# Side-chain replacements in a minibinder against a putative pre-16S rRNA nuclease

The target is a putative pre-16S rRNA nuclease from Alphaproteobacteria.

Target sequence: MATKVLPLVELKPLLGPRQRLIGIDLGTKTIGLSLSDVERRIATPLETIRRTKFTKDAERLLALADQFDVAAFVIGLPLNMDGSAGPRVQATEAFVRSLSGLTSRPFCYWDERLSTAAVTRDLIAQDASRAKRAAVVDKLAAAFILQGALDRLAWVHETADKDLP

Starting binder sequence: LSPDNQEELRKIIKKFKKLSKSEKRVVEKAAKKILGNPGMTIAEFVQLIMKLKRQGATRRVVVVLIMLFVLVQVINQ

All structures and binding outcomes here are computed predictions, not experimental measurements.

## K53R and I66F

Predicted binding with K53R and I66F worsens sharply, so the starting design remains the baseline. There, K53 in binder helix 3 hydrogen-bonds to target T116, and I66 in helix 4 rests against target L123. The variant cannot be placed reliably on the target. Either larger side chain may crowd the interface.

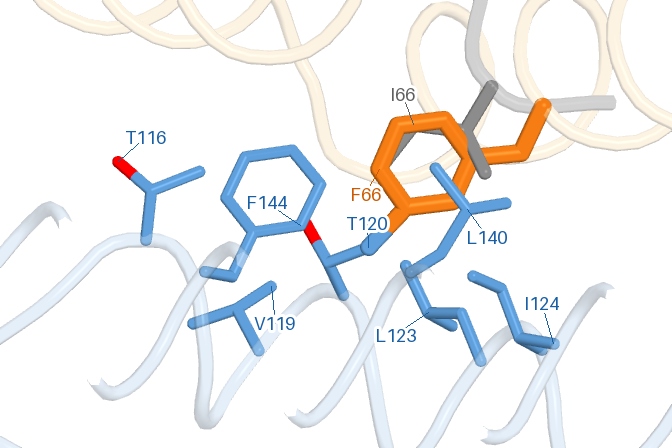
I66F near target T120, L123 and F144, with the old side chain gray, the new one orange and target residues blue. Throughout, dashed lines are the polar contacts of just the one model drawn; the text follows the consensus of the predictions, so the two can differ.

## V62F and V63T

For V62F and V63T, the prediction is that binding improves, and both enter the baseline. These helix 4 positions only graze the target before and after. Elsewhere, binder I49 gains packing against target T116, binder I66 reaches target V119, and binder K53 moves its hydrogen bond from T116 to the backbone of target L114. The benefit may therefore be indirect.

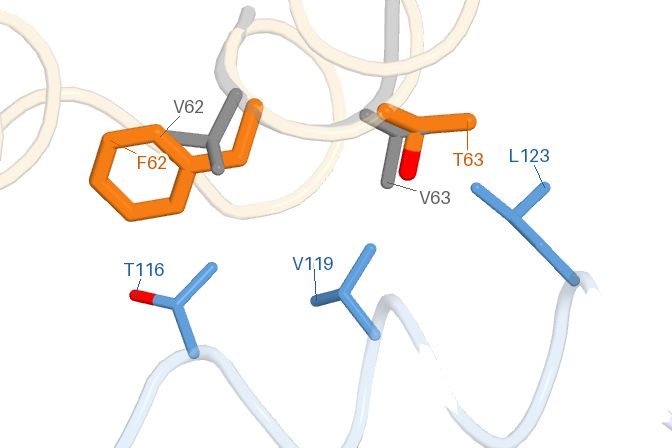
V62F and V63T with target T116, V119 and L123.

## V46K and I49V

Computationally, the variant carrying V46K and I49V binds far less favorably than the baseline and is dropped. In helix 3, V46 lies against target F144 and Q147, and I49 against target T116 and F144. The variant has no dependable binding mode. Burying a charge, shortening a hydrophobic side chain, or both could be responsible.

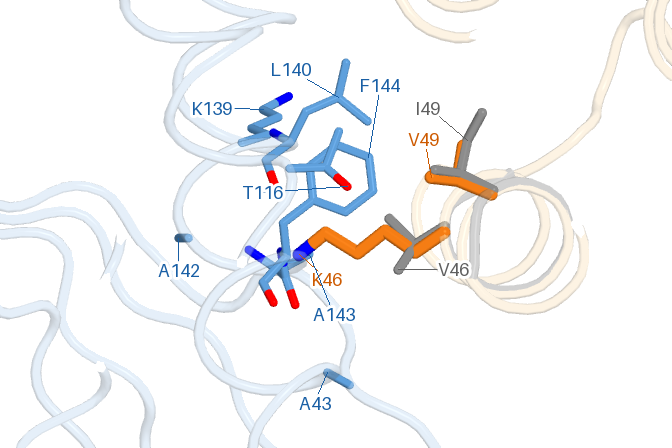
V46K and I49V, overlaid on the baseline pose, with target T116, L140 and F144.

## V46I

The predicted interface with V46I is much worse than the baseline's, so valine stays. Isoleucine keeps target F144 and Q147 and adds target A143. Binder E8 gains a salt bridge to target R130, while binder K53 loses its bond to target L114. One extra methylene group is costly, suggesting a tightly fitted site.

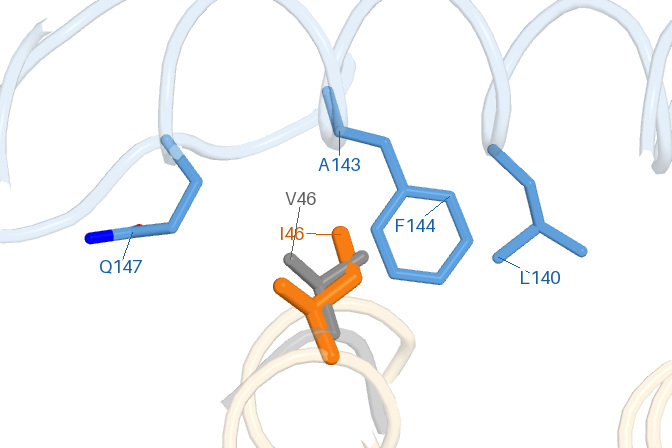
V46I among target L140, A143, F144 and Q147.

## F45Y and Q47K

F45Y and Q47K are expected to make the binder hold much less tightly, and neither is kept. In baseline helix 3, F45 contacts target L140, while Q47 contacts target I42 and hydrogen-bonds to target Q147. The variant's placement is uncertain. A hydroxyl may suit the nonpolar contact poorly, and lysine may not reproduce the amide's hydrogen bond.

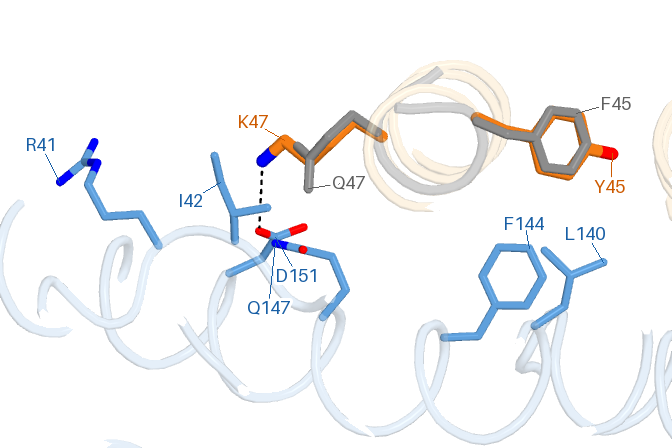
F45Y and Q47K with target I42, L140, F144 and Q147.

## V46M and M50Q

Carrying V46M and M50Q, the binder forms a far weaker predicted interaction, and the baseline stands. Both original helix 3 residues meet target Q147, and V46 also meets target F144. No credible complex emerges for the variant. Methionine may overfill position 46, while glutamine makes position 50 more polar.

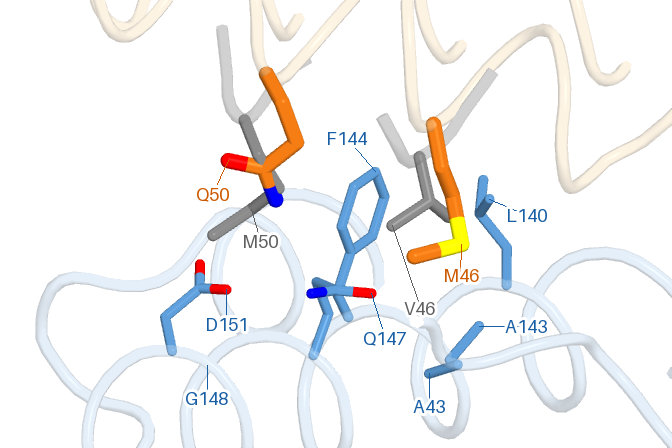
V46M and M50Q near target A143, F144 and Q147.

## F45I and Q77M

Modelled binding with F45I and Q77M worsens greatly, and both are discarded. Binder F45 packs against target L140, which isoleucine scarcely reaches. At the binder's C-terminus, M77 turns a glancing contact with target K132 into packing, but binder V70 loses target V137. Removing the aromatic ring is a plausible cause, though it is not isolated.

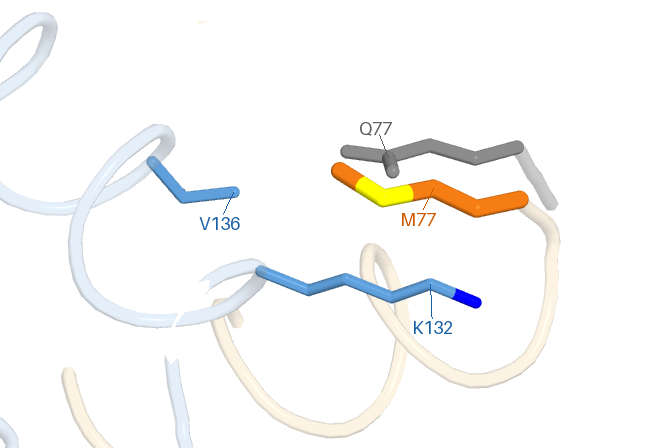
Q77M beside target K132 and V136.

## N5D and K33I

The prediction for N5D and K33I is improved binding, and both are carried forward. Neither original residue contacts the target steadily, nor does I33 in helix 2. D5 in helix 1 brushes target R130 and R133, where a negative charge may help, while binder I66 loses packing against target T120. These contacts do not clearly explain the gain.

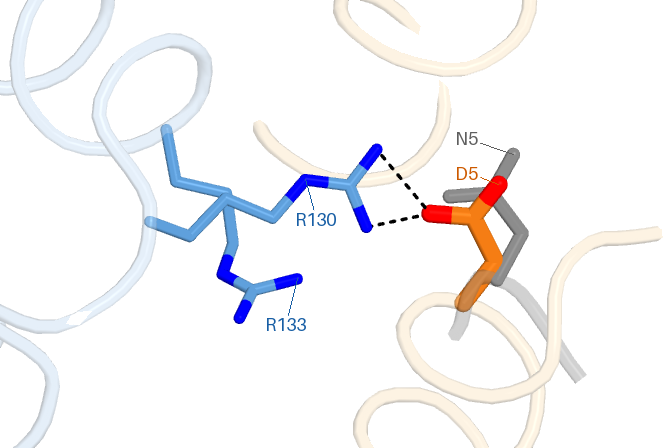
N5D with target R130 and R133.

## Q6E

Computationally, the Q6E variant binds more favorably than the baseline and replaces it. Neither glutamine nor glutamate at this helix 1 position makes a lasting target contact, although binder I66 regains target T120. Longer-range attraction to the target's arginines is possible, but no direct contact accounts for the result.

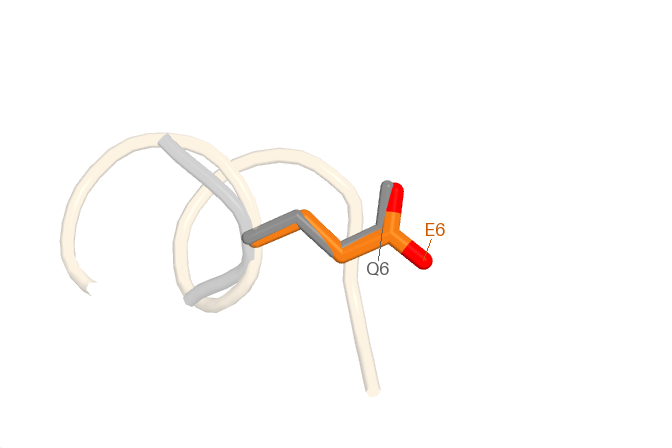
Q6E, with no target residue near enough to be drawn.

## D5Y and A43Q

With D5Y and A43Q, the modelled interface is far poorer than the baseline's, and neither is retained. Binder D5 now has no steady contact, while binder A43 in helix 3 skims target I42, A43 and T44. The variant lacks a trustworthy pose. Glutamine may be too large here, and losing the aspartate's charge may also matter.

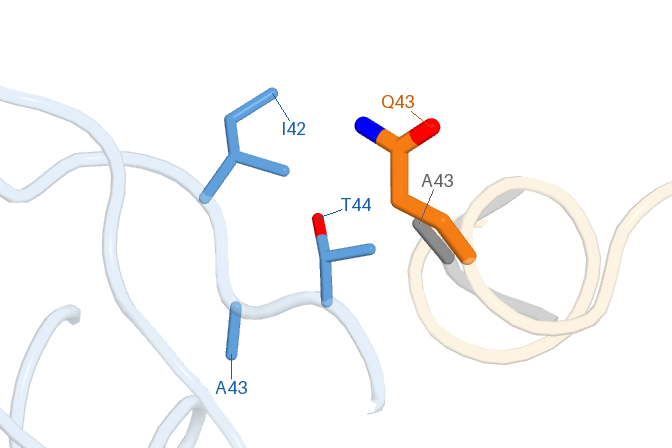
Binder A43Q facing target I42, A43 and T44.

## E8Q and R59I

E8Q and R59I are predicted to make the binder hold more tightly, and both join the baseline. In helix 1, Q8 still lies against target R133 but no longer puts a like charge near target D127. Its salt bridge to R133 is lost, and binder D4 forms one instead. In helix 4, I59 packs against target V119, one of several residues that arginine only brushes.

Relieved repulsion, better hydrophobic contact, or both may outweigh the accompanying losses: binder K53's bond to target L114, and binder I66's packing against target V119 and T120.

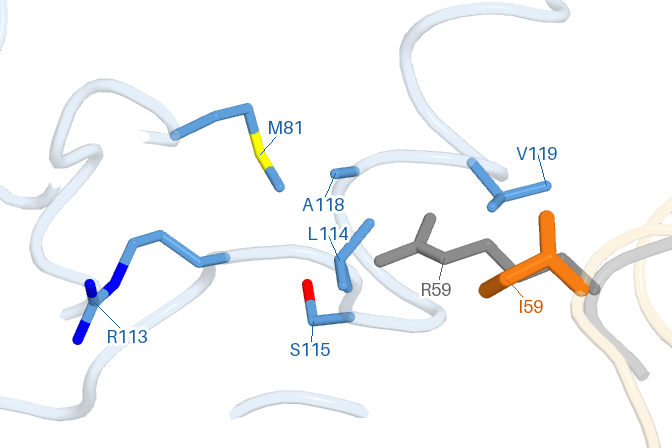
R59I near target M81, R113, A118 and V119.

## A43I

Carrying A43I, the binder has a much weaker computed interaction than the baseline, so alanine stays. Isoleucine presses against target T44, which alanine only grazes. The added bulk may keep helix 3 from seating well beside the target strand.

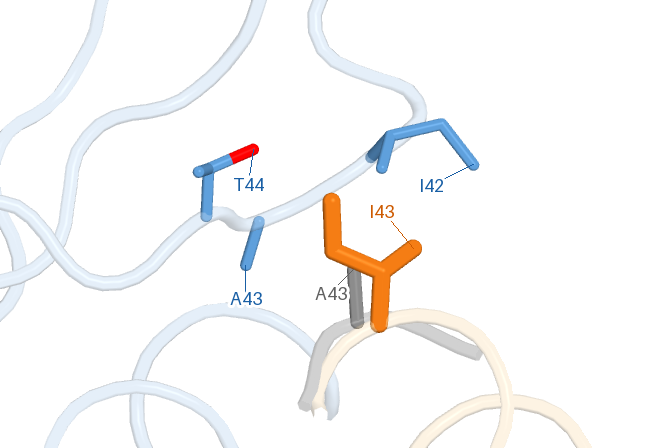
Binder A43I with target I42, A43 and T44.

## Q73E

Predicted binding with Q73E holds about level, and the baseline keeps glutamine. Either residue in helix 4 lies against target V136. Their similar shapes suggest that this contact depends little on the terminal charge.

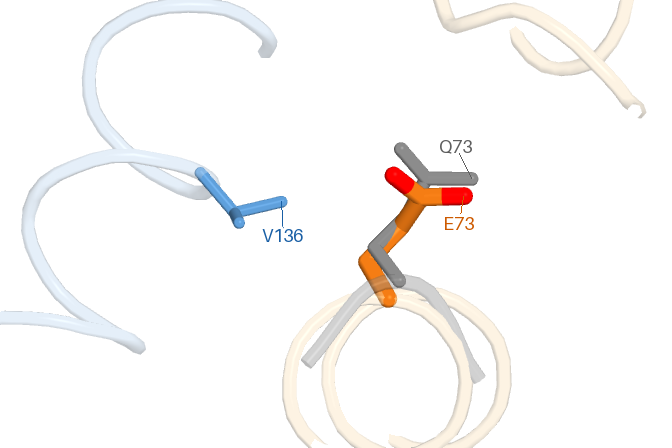
Q73E beside target V136.

## I66N

For I66N, the expectation is that binding deteriorates severely, and isoleucine is retained. Asparagine trades packing against target L123 and F144 for a hydrogen bond to target T120. Binder I42 also loses target K139, and binder V74 loses target K132. A polar bond appears to be a poor substitute for filling this hydrophobic space.

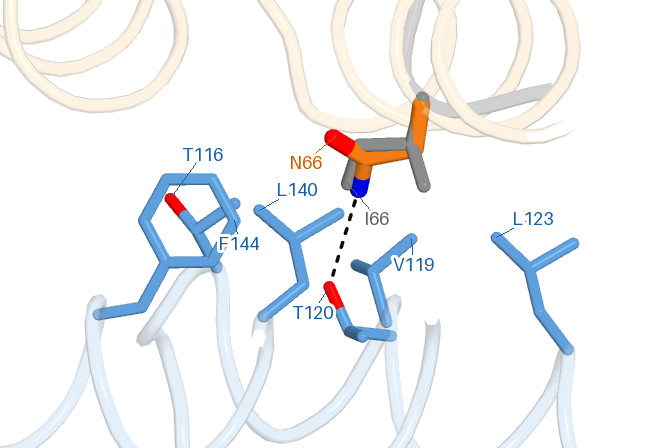
I66N among target T120, L123 and F144.

## A43F

Computationally, the A43F variant binds much less favorably than the baseline and is set aside. The ring packs against target I42 and T44, where alanine makes only light contact. As with glutamine and isoleucine, the likely difficulty is limited room.

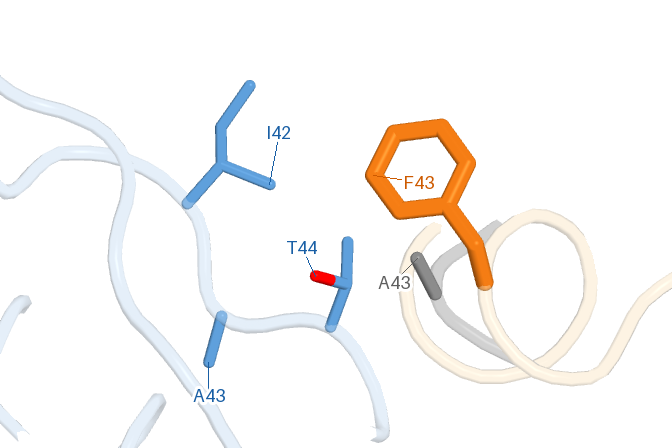
Binder A43F next to target I42, A43 and T44.

## V46H and Q73F

The computed interface with V46H and Q73F is far worse, leaving the baseline unchanged. Binder V46 originally meets target F144 and Q147, and binder Q73 meets target V136. The variant's position is too uncertain to assign contacts. A bulky, polar histidine could disturb the close fit at position 46, though Q73F may contribute.

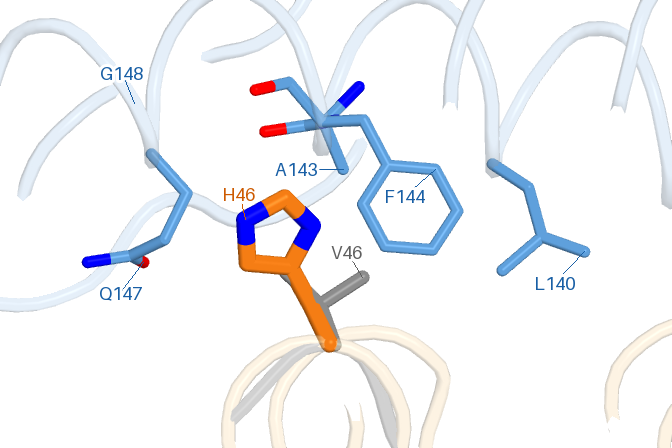
V46H, overlaid on the baseline pose, with target A143, F144 and Q147.

## M50V and F69L

M50V and F69L are expected to loosen the binder's hold, and neither is adopted. Binder positions 50 and 69 keep their respective contacts with target Q147 and L140, and binder T63 gains packing against target V119. However, binder I49 loses target T116, and binder R54 loses its salt bridge to target D151. The smaller side chains may shift how helices 3 and 4 sit.

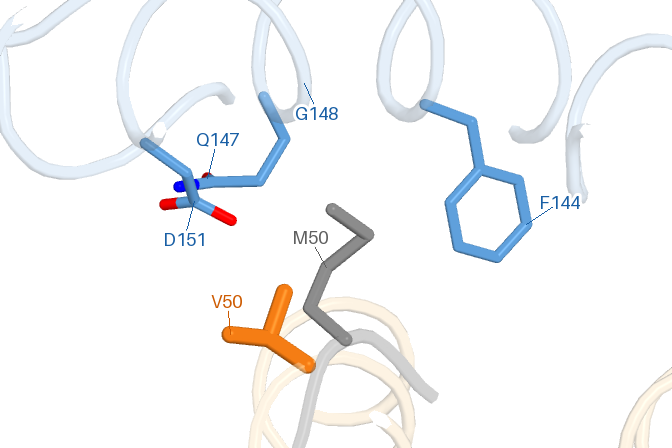
M50V near target F144, Q147 and D151.

## I42W and R54K

Carrying I42W and R54K, the binder forms a far weaker modelled interaction, and the baseline is kept. In helix 3, I42 nestles among target P45, K139 and L140, and R54 pairs with target D151. No reliable arrangement is found for the variant. Tryptophan may not fit, or the shorter lysine may pair less well.

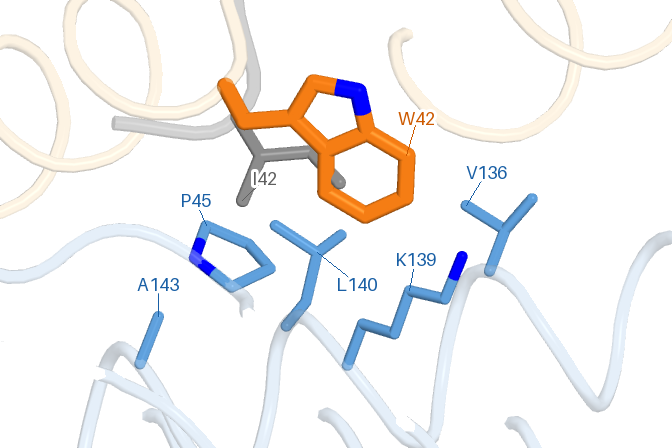
Binder I42W with target P45, K139 and L140.

## The resulting design

The best design carries N5D, Q6E, E8Q, K33I, R59I, V62F and V63T. Its predicted binding is far better than the starting design's, and its interface is modelled with confidence.

Final sequence: LSPDDEEQLRKIIKKFKKLSKSEKRVVEKAAKIILGNPGMTIAEFVQLIMKLKRQGATIRVFTVLIMLFVLVQVINQ

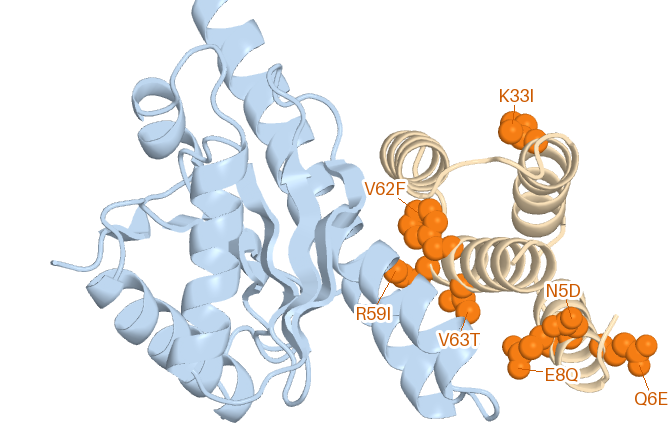
The final complex, with the target pale blue, the binder pale orange and side chains that differ from the start as orange spheres.

The predictions favor a hydrophobic face on binder helices 3 and 4. Binder I42, F45, V46, I49 and F69 cover the patch around target L140 and F144. Binder I59, I66 and M67 meet target V119 or L123, and binder V70 and V74 lie along the target helix bearing R133. Beside M50, the binder's Q47 amide bonds to target Q147, and its R54 pairs with target D151. Acidic residues near the binder's N-terminus appear to suit target R133, provided they stay clear of target D127. Position 73 accepts an amide or an acid.

The predictions also favor keeping alanine at binder position 43, valine at 46, isoleucine at 66 and probably phenylalanine at 45. They disfavor a polar asparagine at 66 and extra bulk at 43 or 46, even when the larger side chain adds contacts.